The binder covered a mostly helical surface of a DUF6415 family natural product biosynthesis protein from Streptomyces, where a tryptophan, a methionine and several aliphatic side chains lay among polar and charged ones. The binder itself was a helical minibinder of 90 residues. All structures and binding outcomes here were predictions, with no affinity measurements behind them.

Target sequence: MPLAVVPPLTPARVDAQLIRSTCERVIWQVTEAEATEYASTLDLLHGFIGLLLPTVSGRLRELRGEWAQTAGHVITRVEGALAVPEKEQGAEHLHDVAMLCRALLTLHELPAPAPAGA

Starting binder: MKKEIARKAREEYERAYRLVMKRKDLSEEEKKIKAAERAVLFAAEYILENSDNPEATKYAFKALKEAIENPTDTSLAILYFEQALKEIEK

Predicted starting complex, target first:
């Protein structure tokens, strides 16, 4: 059963653990050493953002208060980061994308304060 | 216990800060700015994910939002983070 825990149980939590660990690896465990993997790691983070952004954006229309205000700012920053041209995508850009992706994940995982999801 | 959440949030802050301060490609001033930004983001996110205290959650959202808006001047974000810790420790 070594691999069955991660992909076959895809209600959503599986992706969250991978997303979180990837973001944290970029941000704190491998600061200088991760430069050799920028392009592949950035592609992975873009994929994670592609999964999270539509969901967080959809919930923004249904939620209010501090979550919604915070989500609005994060989404704006994410959209700006996705628009950065490839030639400007260096180490600081990778760090920014990872920080924003983690913020999206946090917003995605928080309980809905207004429209009570569960 | 709820006070353990505050202690672990401080540990997240300190861990993130120390990792950035180990960067050799940044000046001392740049390291301090980035260290504070990353530390407050990680610690605020920890509070959001682990606390069910509504006031602490409010201030943790404000800290996160402020760090996103002002990544090079985190003084207000840190004040919100400290307030969130105070709410947890009440």
């Amino acid at each position: 059963m070594p691999l069955a825990v991660v992909p076959p149980l895809t209600p959503a939590r599986v992706d969250a653990q991978l997303i979180r660990s990837t973001c944290e690896r970029v941000i704190w465990q491998v600061t200088e050493a991760e430069a050799t993997e920028y392009a592949s790691t950035l592609d992975l983070l873009h994929g994670f953002i592609g999964l999270l952004l539509p969901t967080v954006s959809g919930r923004l229309r249904e939620l209010r208060g501090e979550w919604a205000q915070t989500a609005g700012h994060v989404i704006t920053r994410v959209e700006g980061a996705l628009a950065v041209p490839e030639k400007e995508q260096g180490a600081e850009h990778l760090h920014d994308v990872a920080m924003l992706c983690r913020a999206l994940l946090t917003l995605h995982e928080l309980p809905a304060p207004a429209p009570a999801g569960a | 216990m709820k006070k353990e959440i505050a202690r672990k949030a401080r540990e997240e802050y300190e861990r993130a800060y120390r990792l950035v301060m180990k960067r050799k490609d940044l000046s001392e001033e740049e390291k301090k700015i980035k260290a504070a930004e990353r530390a407050v983001l990680f610690a605020a996110e920890y509070i959001l994910e682990n606390s069910d205290n509504p006031e602490a959650t409010k201030y943790a959202f404000k800290a996160l939002k402020e760090a996103i808006e002002n990544p090079t001047d985190t003084s207000l974000a840190i004040l919100y983070f400290e307030q969130a810790l105070k709410e947890i420790e009440k």

Each round changed the best design so far, called the reference, and was compared with it.

Round 1 made F42K/E49D in the binder's second helix. Phe42 had rested against target Glu24, Ile27, Trp28 and Arg102. Binder Glu49 had formed a salt bridge with target Arg20 and a hydrogen bond with Thr106, while lying near the like-charged Glu109. The variant was predicted to bind far worse and was dropped. It could not be placed reliably on the target. Replacing an aromatic ring with a charge in a partly nonpolar patch was a plausible cause, although the shorter acid may also have contributed.

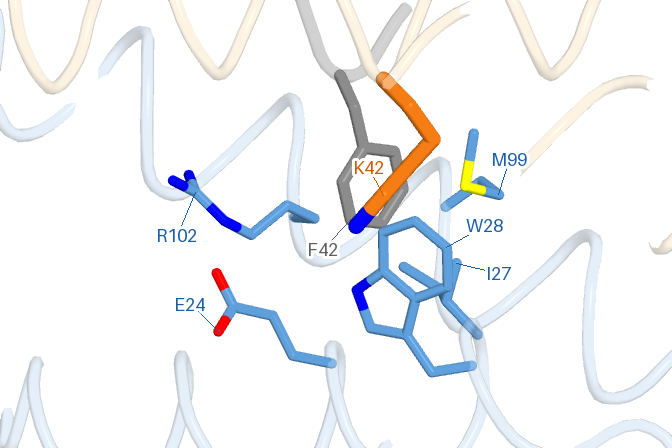
F42K is shown with the old side chain in gray, the new one in orange, and target Glu24, Ile27, Trp28, Met99 and Arg102 in blue. These views use one predicted model apiece and draw its polar contacts as dashes; a bond that most other predictions lack is treated as absent in the text.

Round 2 tried I68M in the third helix, where Ile68 touched target His73, Val74 and Arg77 and made a backbone hydrogen bond to that arginine. Predicted binding was about the same, so the reference stayed. Methionine kept the hydrogen bond and traded contact with target His73 for Leu100, suggesting that the site could accommodate a longer nonpolar chain.

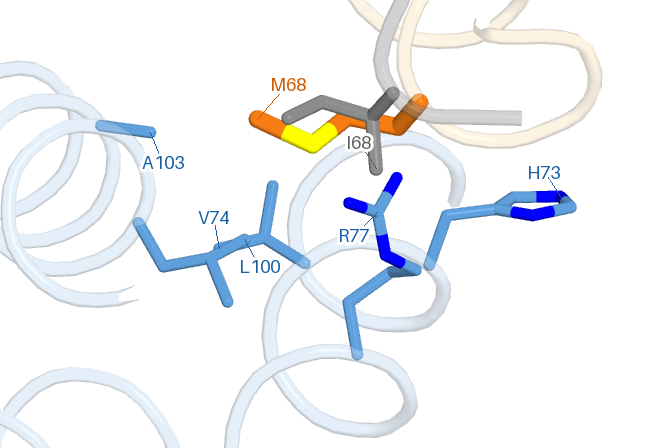
I68M is shown among target His73, Val74, Arg77, Leu100 and Ala103.

Round 3 introduced L48V in the second helix, at a leucine lying against target Thr106 and Leu110. This design was predicted to bind worse and was set aside. Valine reached the same partners, but binder Glu45 lost contact with target Thr106, and binder Glu37 came near the like-charged target Asp96. The shorter, beta-branched side chain may have filled the space less well and altered how the helix sat.

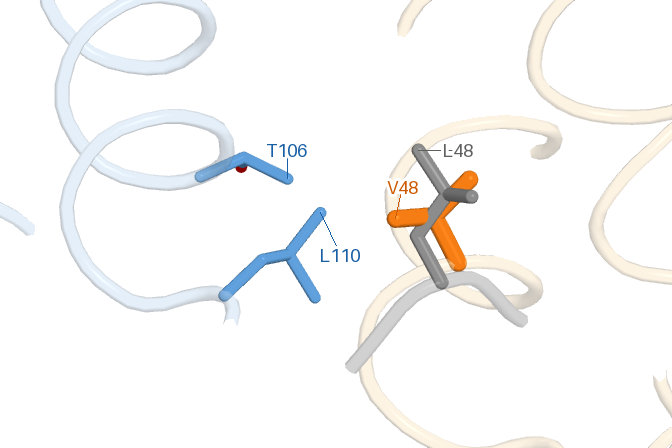
L48V is shown beside target Thr106 and Leu110.

Round 4 made I68L, again replacing the isoleucine that met target His73, Val74 and Arg77. The variant was predicted to bind about as well as the reference and was not kept. Leucine retained the backbone hydrogen bond to target Arg77 but nestled only against Val74. Those interactions, shared by all three nonpolar side chains, were apparently enough.

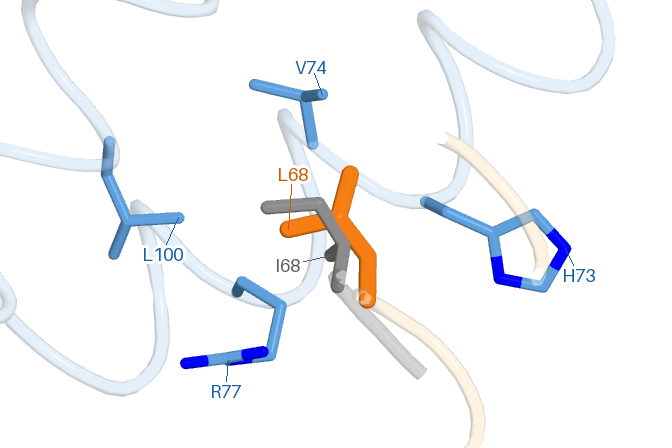
I68L is shown with target His73, Val74, Arg77 and Leu100.

Round 5 combined R38K/L48A in the second helix. Arg38 had hydrogen-bonded to target His95 and leaned on both it and Met99, while binder Leu48 covered target Thr106 and Leu110. Predicted to bind far worse, the pair was discarded. No dependable bound arrangement emerged. Alanine probably left a gap, consistent with the valine result, and lysine lacked arginine's broad hydrogen-bonding group, but the two effects could not be separated.

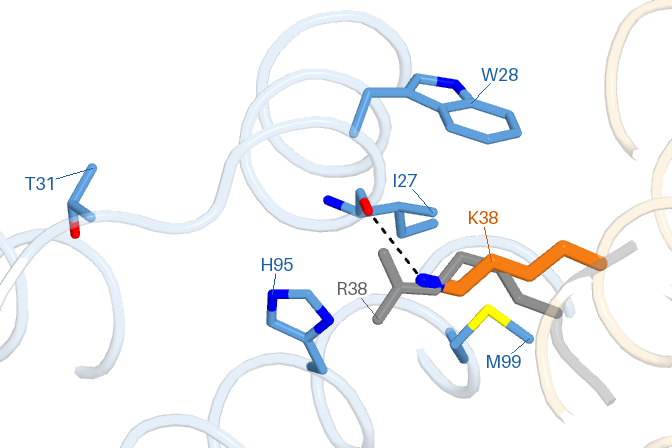
R38K is shown near target Ile27, Trp28, Thr31, His95 and Met99.

Round 6 made F61R/I68K in the third helix. Phe61 had sat among target Glu66, Trp67, Thr70 and Leu110, with a backbone hydrogen bond to Thr70, and binder Ile68 had met target His73, Val74 and Arg77. The result was predicted to bind much worse, leaving the reference in place. Its position was too uncertain for contacts to be read. Putting charges into two largely nonpolar contacts probably carried a heavy cost in shedding water.

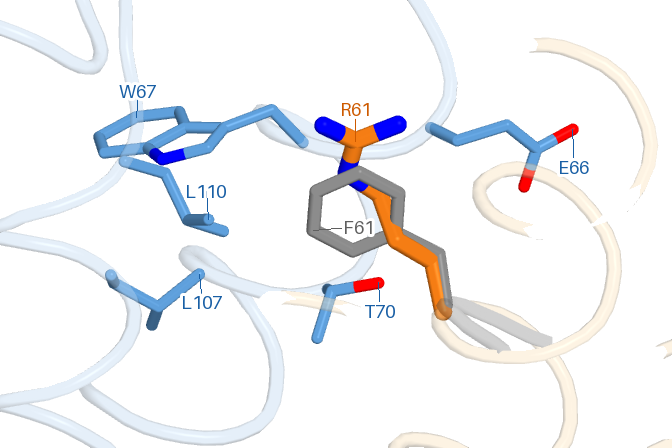
F61R, with the variant laid onto the earlier design's pose, is shown against target Glu66, Trp67, Thr70, Leu107 and Leu110.

Round 7 tried L41Q, at a second-helix leucine touching target Met99. Predicted binding was essentially unchanged, and leucine stayed. Glutamine preserved the contact and added a hydrogen bond to the methionine's backbone, which perhaps offset the loss of nonpolar surface.

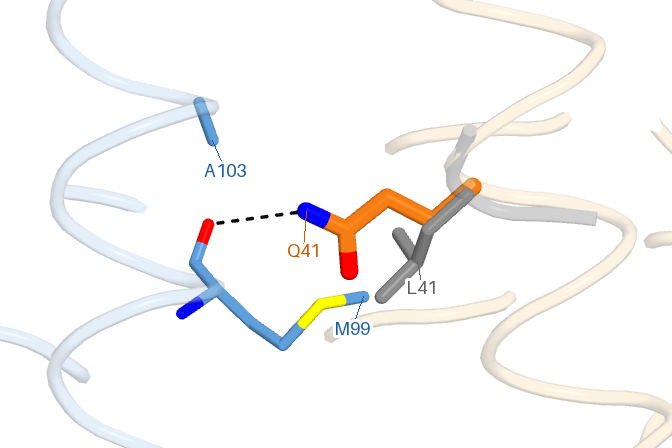
L41Q is shown beside target Met99 and Ala103.

Round 8 made L19N in the first helix, where Leu19 lay against target Trp28. The variant was predicted to bind better and became the reference. Asparagine touched the same tryptophan, so the contacts did not explain the gain. A small polar side chain may simply have suited this spot better.

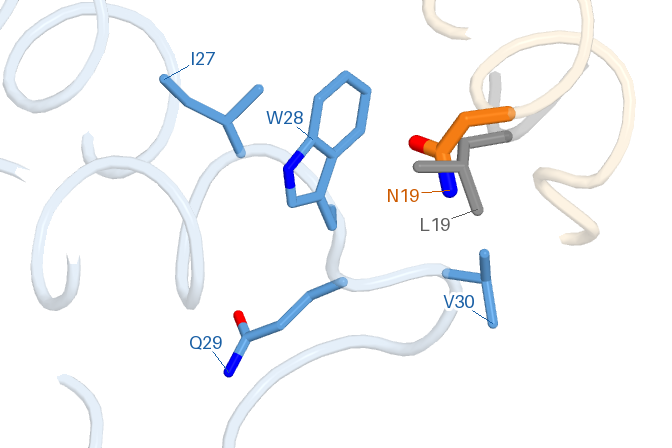
L19N is shown with target Ile27, Trp28, Gln29 and Val30.

Round 9 introduced E45M/E69K. In the reference, second-helix Glu45 formed a salt bridge with target Arg102 and touched Thr106, while third-helix Glu69 lay against target His73 and hydrogen-bonded to it. Together the changes gave a design predicted to bind better, and both were carried forward. Met45 spread across target Arg102, Ala103 and Thr106, and binder Lys69 stayed against His73 without the hydrogen bond. Binder Lys34 and Arg38 gained salt bridges to target Asp96, binder Glu49 switched from target Arg20 to Arg102, and binder Lys58 lost contact with target Glu66. Added nonpolar contact and rearranged charge pairs could both have helped, and neither change could be credited alone.

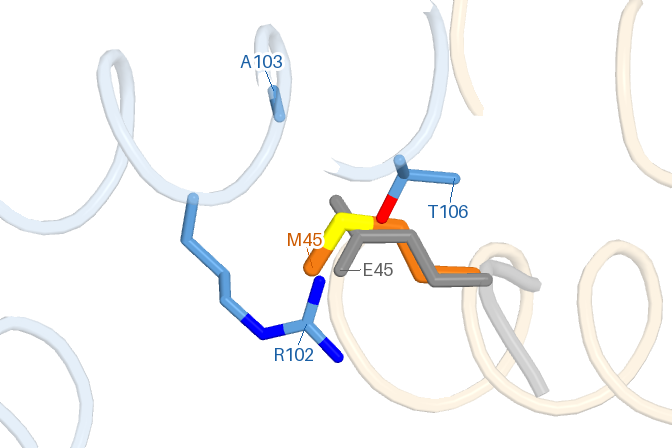
E45M is shown against target Arg102, Ala103 and Thr106.

Round 10 tried I68E, at the isoleucine that still adjoined target His73, Val74 and Arg77. This variant was predicted to bind far worse and was dropped. Glutamate touched only His73, and the binder shifted. Binder Ala16 and Asn19 came away from target Trp28, and binder Arg38 approached the like-charged target Arg77, although binder Glu12 picked up target Trp28 and Arg102. Since methionine and leucine had been tolerated, the site appeared to need nonpolar character more than one exact shape.

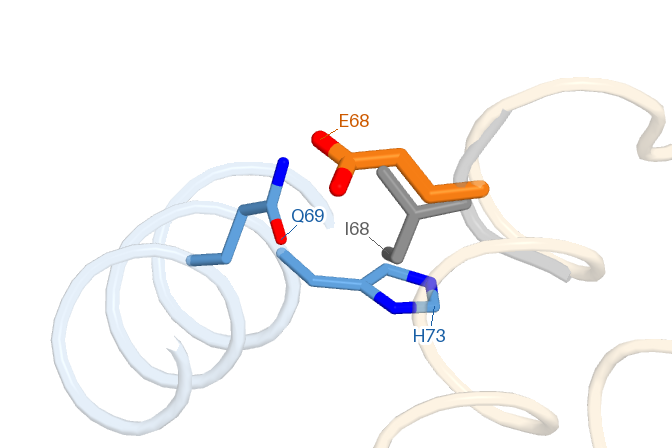
I68E, with the old binder laid onto the new pose, is shown near target Gln69 and His73.

Round 11 made R15W, at a first-helix arginine resting on target Trp28. The design was predicted to bind neither better nor worse, so arginine remained. The new ring also met Trp28, while binder Asn19 lost the hydrogen bond it had by then formed to that residue's backbone. Either large side chain seemed able to cover the target tryptophan.

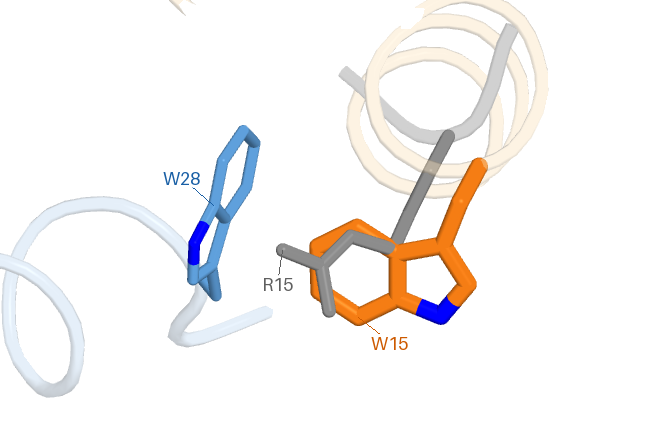
R15W is shown next to target Trp28.

Round 12 introduced R23Y in a binder loop, where Arg23 formed a salt bridge with target Glu92 and touched His95. Predicted binding worsened, and the reference held. Tyrosine lay against His95 and hydrogen-bonded to it, and binder Arg38 gained a hydrogen bond there too. Farther away, binder Glu49 regained its bridge to target Arg20 but no longer rested on Thr106. Losing the charge pair with target Glu92 probably outweighed the additions.

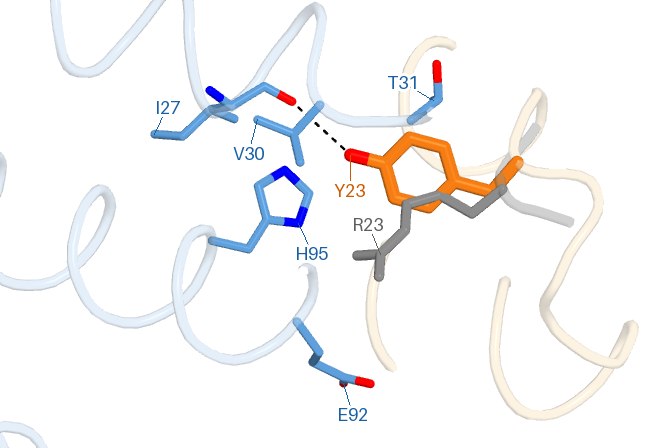
R23Y is shown among target Ile27, Val30, Thr31, Glu92 and His95.

Round 13 tried F61L in the third helix. In the reference, Phe61 contacted target Glu66, Trp67 and Leu110 and made a backbone hydrogen bond to Thr70. The leucine variant was predicted to bind better and took over as the reference. It kept those interactions and also fitted against Thr70. Elsewhere, binder Glu12 gained contact with target Trp28 and a salt bridge to Arg102, and binder Ile68 reached target Met99. Binder Asn19 lost its bond to the target Trp28 backbone, and binder Arg23 left target His95. A smaller side chain that was still nonpolar may have let the binder settle more snugly.

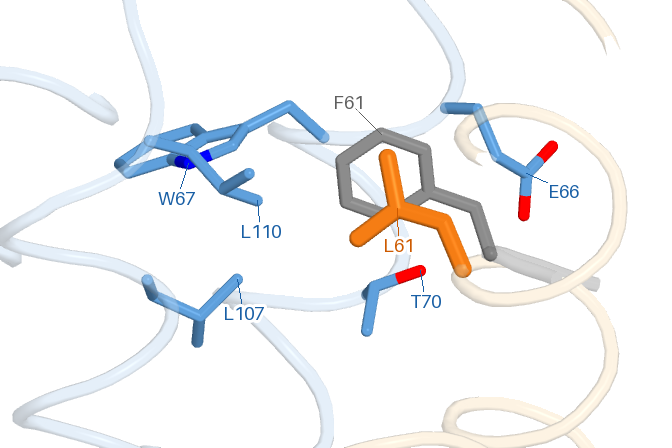
F61L is shown with target Glu66, Trp67, Thr70, Leu107 and Leu110.

Round 14 made R15E, replacing the first-helix arginine beside target Trp28. It was predicted to bind worse and was not kept. Glutamate still touched the tryptophan, but binder Glu12 lost both its contact with Trp28 and its salt bridge to target Arg102. Because uncharged tryptophan had been tolerated here, repulsion between acids a helical turn apart seemed a likelier cause than the missing positive charge.

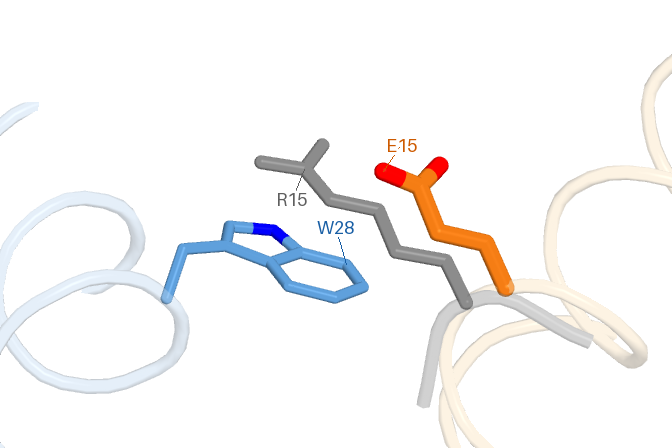
R15E is shown beside target Trp28.

Round 15 combined Y46K/T57I. Second-helix Tyr46 only grazed target Arg102, and third-helix Thr57 scarcely reached target Leu110. The pair left predicted binding about where it was, and the reference stayed. Binder Ile57 made fuller contact with Leu110, while binder Lys46 placed a positive charge near Arg102. A gain and a penalty may have cancelled, or both may have mattered little.

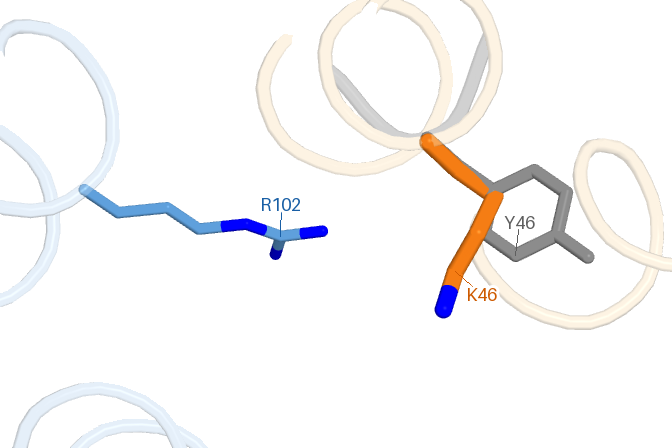
Y46K is shown near target Arg102.

Round 16 tried L79K in the fourth helix, at a leucine with no consistent target contact. The variant was predicted to bind about equally well and was not adopted. Lysine likewise found no lasting partner, which probably explained the result, although binder Lys34 lost its salt bridge to target Asp96.

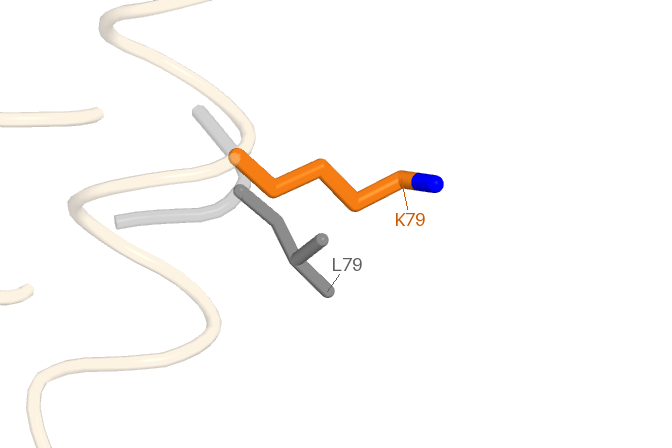
L79K is shown with no target residue close enough to be drawn.

The best design overall was the one from round 13, carrying L19N/E45M/F61L/E69K. It was predicted to bind far better than the start, and its interface was modelled with confidence.

Final binder: MKKEIARKAREEYERAYRNVMKRKDLSEEEKKIKAAERAVLFAAMYILENSDNPEATKYALKALKEAIKNPTDTSLAILYFEQALKEIEK

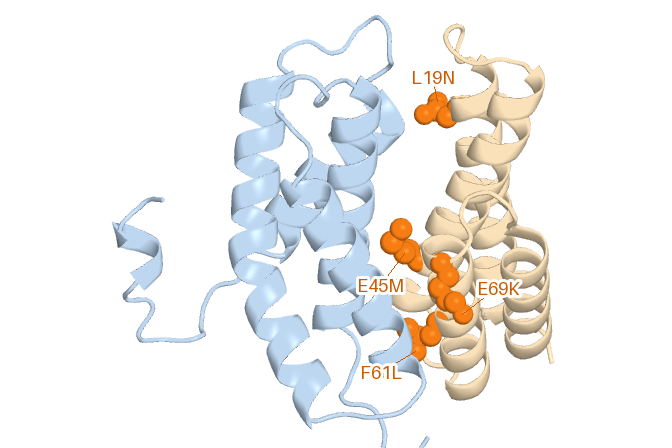
The whole final complex is shown with the target in pale blue, the binder in pale orange, and side chains that differ from the start as orange spheres.

The predictions favored a nonpolar core on the binder's second and third helices. On the second, Phe42 covered target Ile27, Trp28 and Met99, Met45 lay over target Arg102 and Ala103, and Leu48 met target Thr106 and Leu110, although positions 42 and 45 were changed only alongside others. On the third, leucine suited position 61 better than phenylalanine, and position 68 accepted isoleucine, leucine or methionine against target Val74.

Around that core, the predictions favored polar and complementary charged residues. Binder Asn19 ended up hydrogen-bonded to the target Ile27 backbone, and arginine or tryptophan at position 15 covered target Trp28. Binder Arg23, Lys34 and Arg38 faced the target's acidic Glu92 and Asp96, binder Lys62 and Lys65 paired with target Glu66, and binder Glu12 and Glu49 paired with target Arg102. The models disfavored charges in the nonpolar core, most clearly glutamate at position 68, as well as a shorter side chain at 48, an acid at 15, and giving up the salt bridge at 23.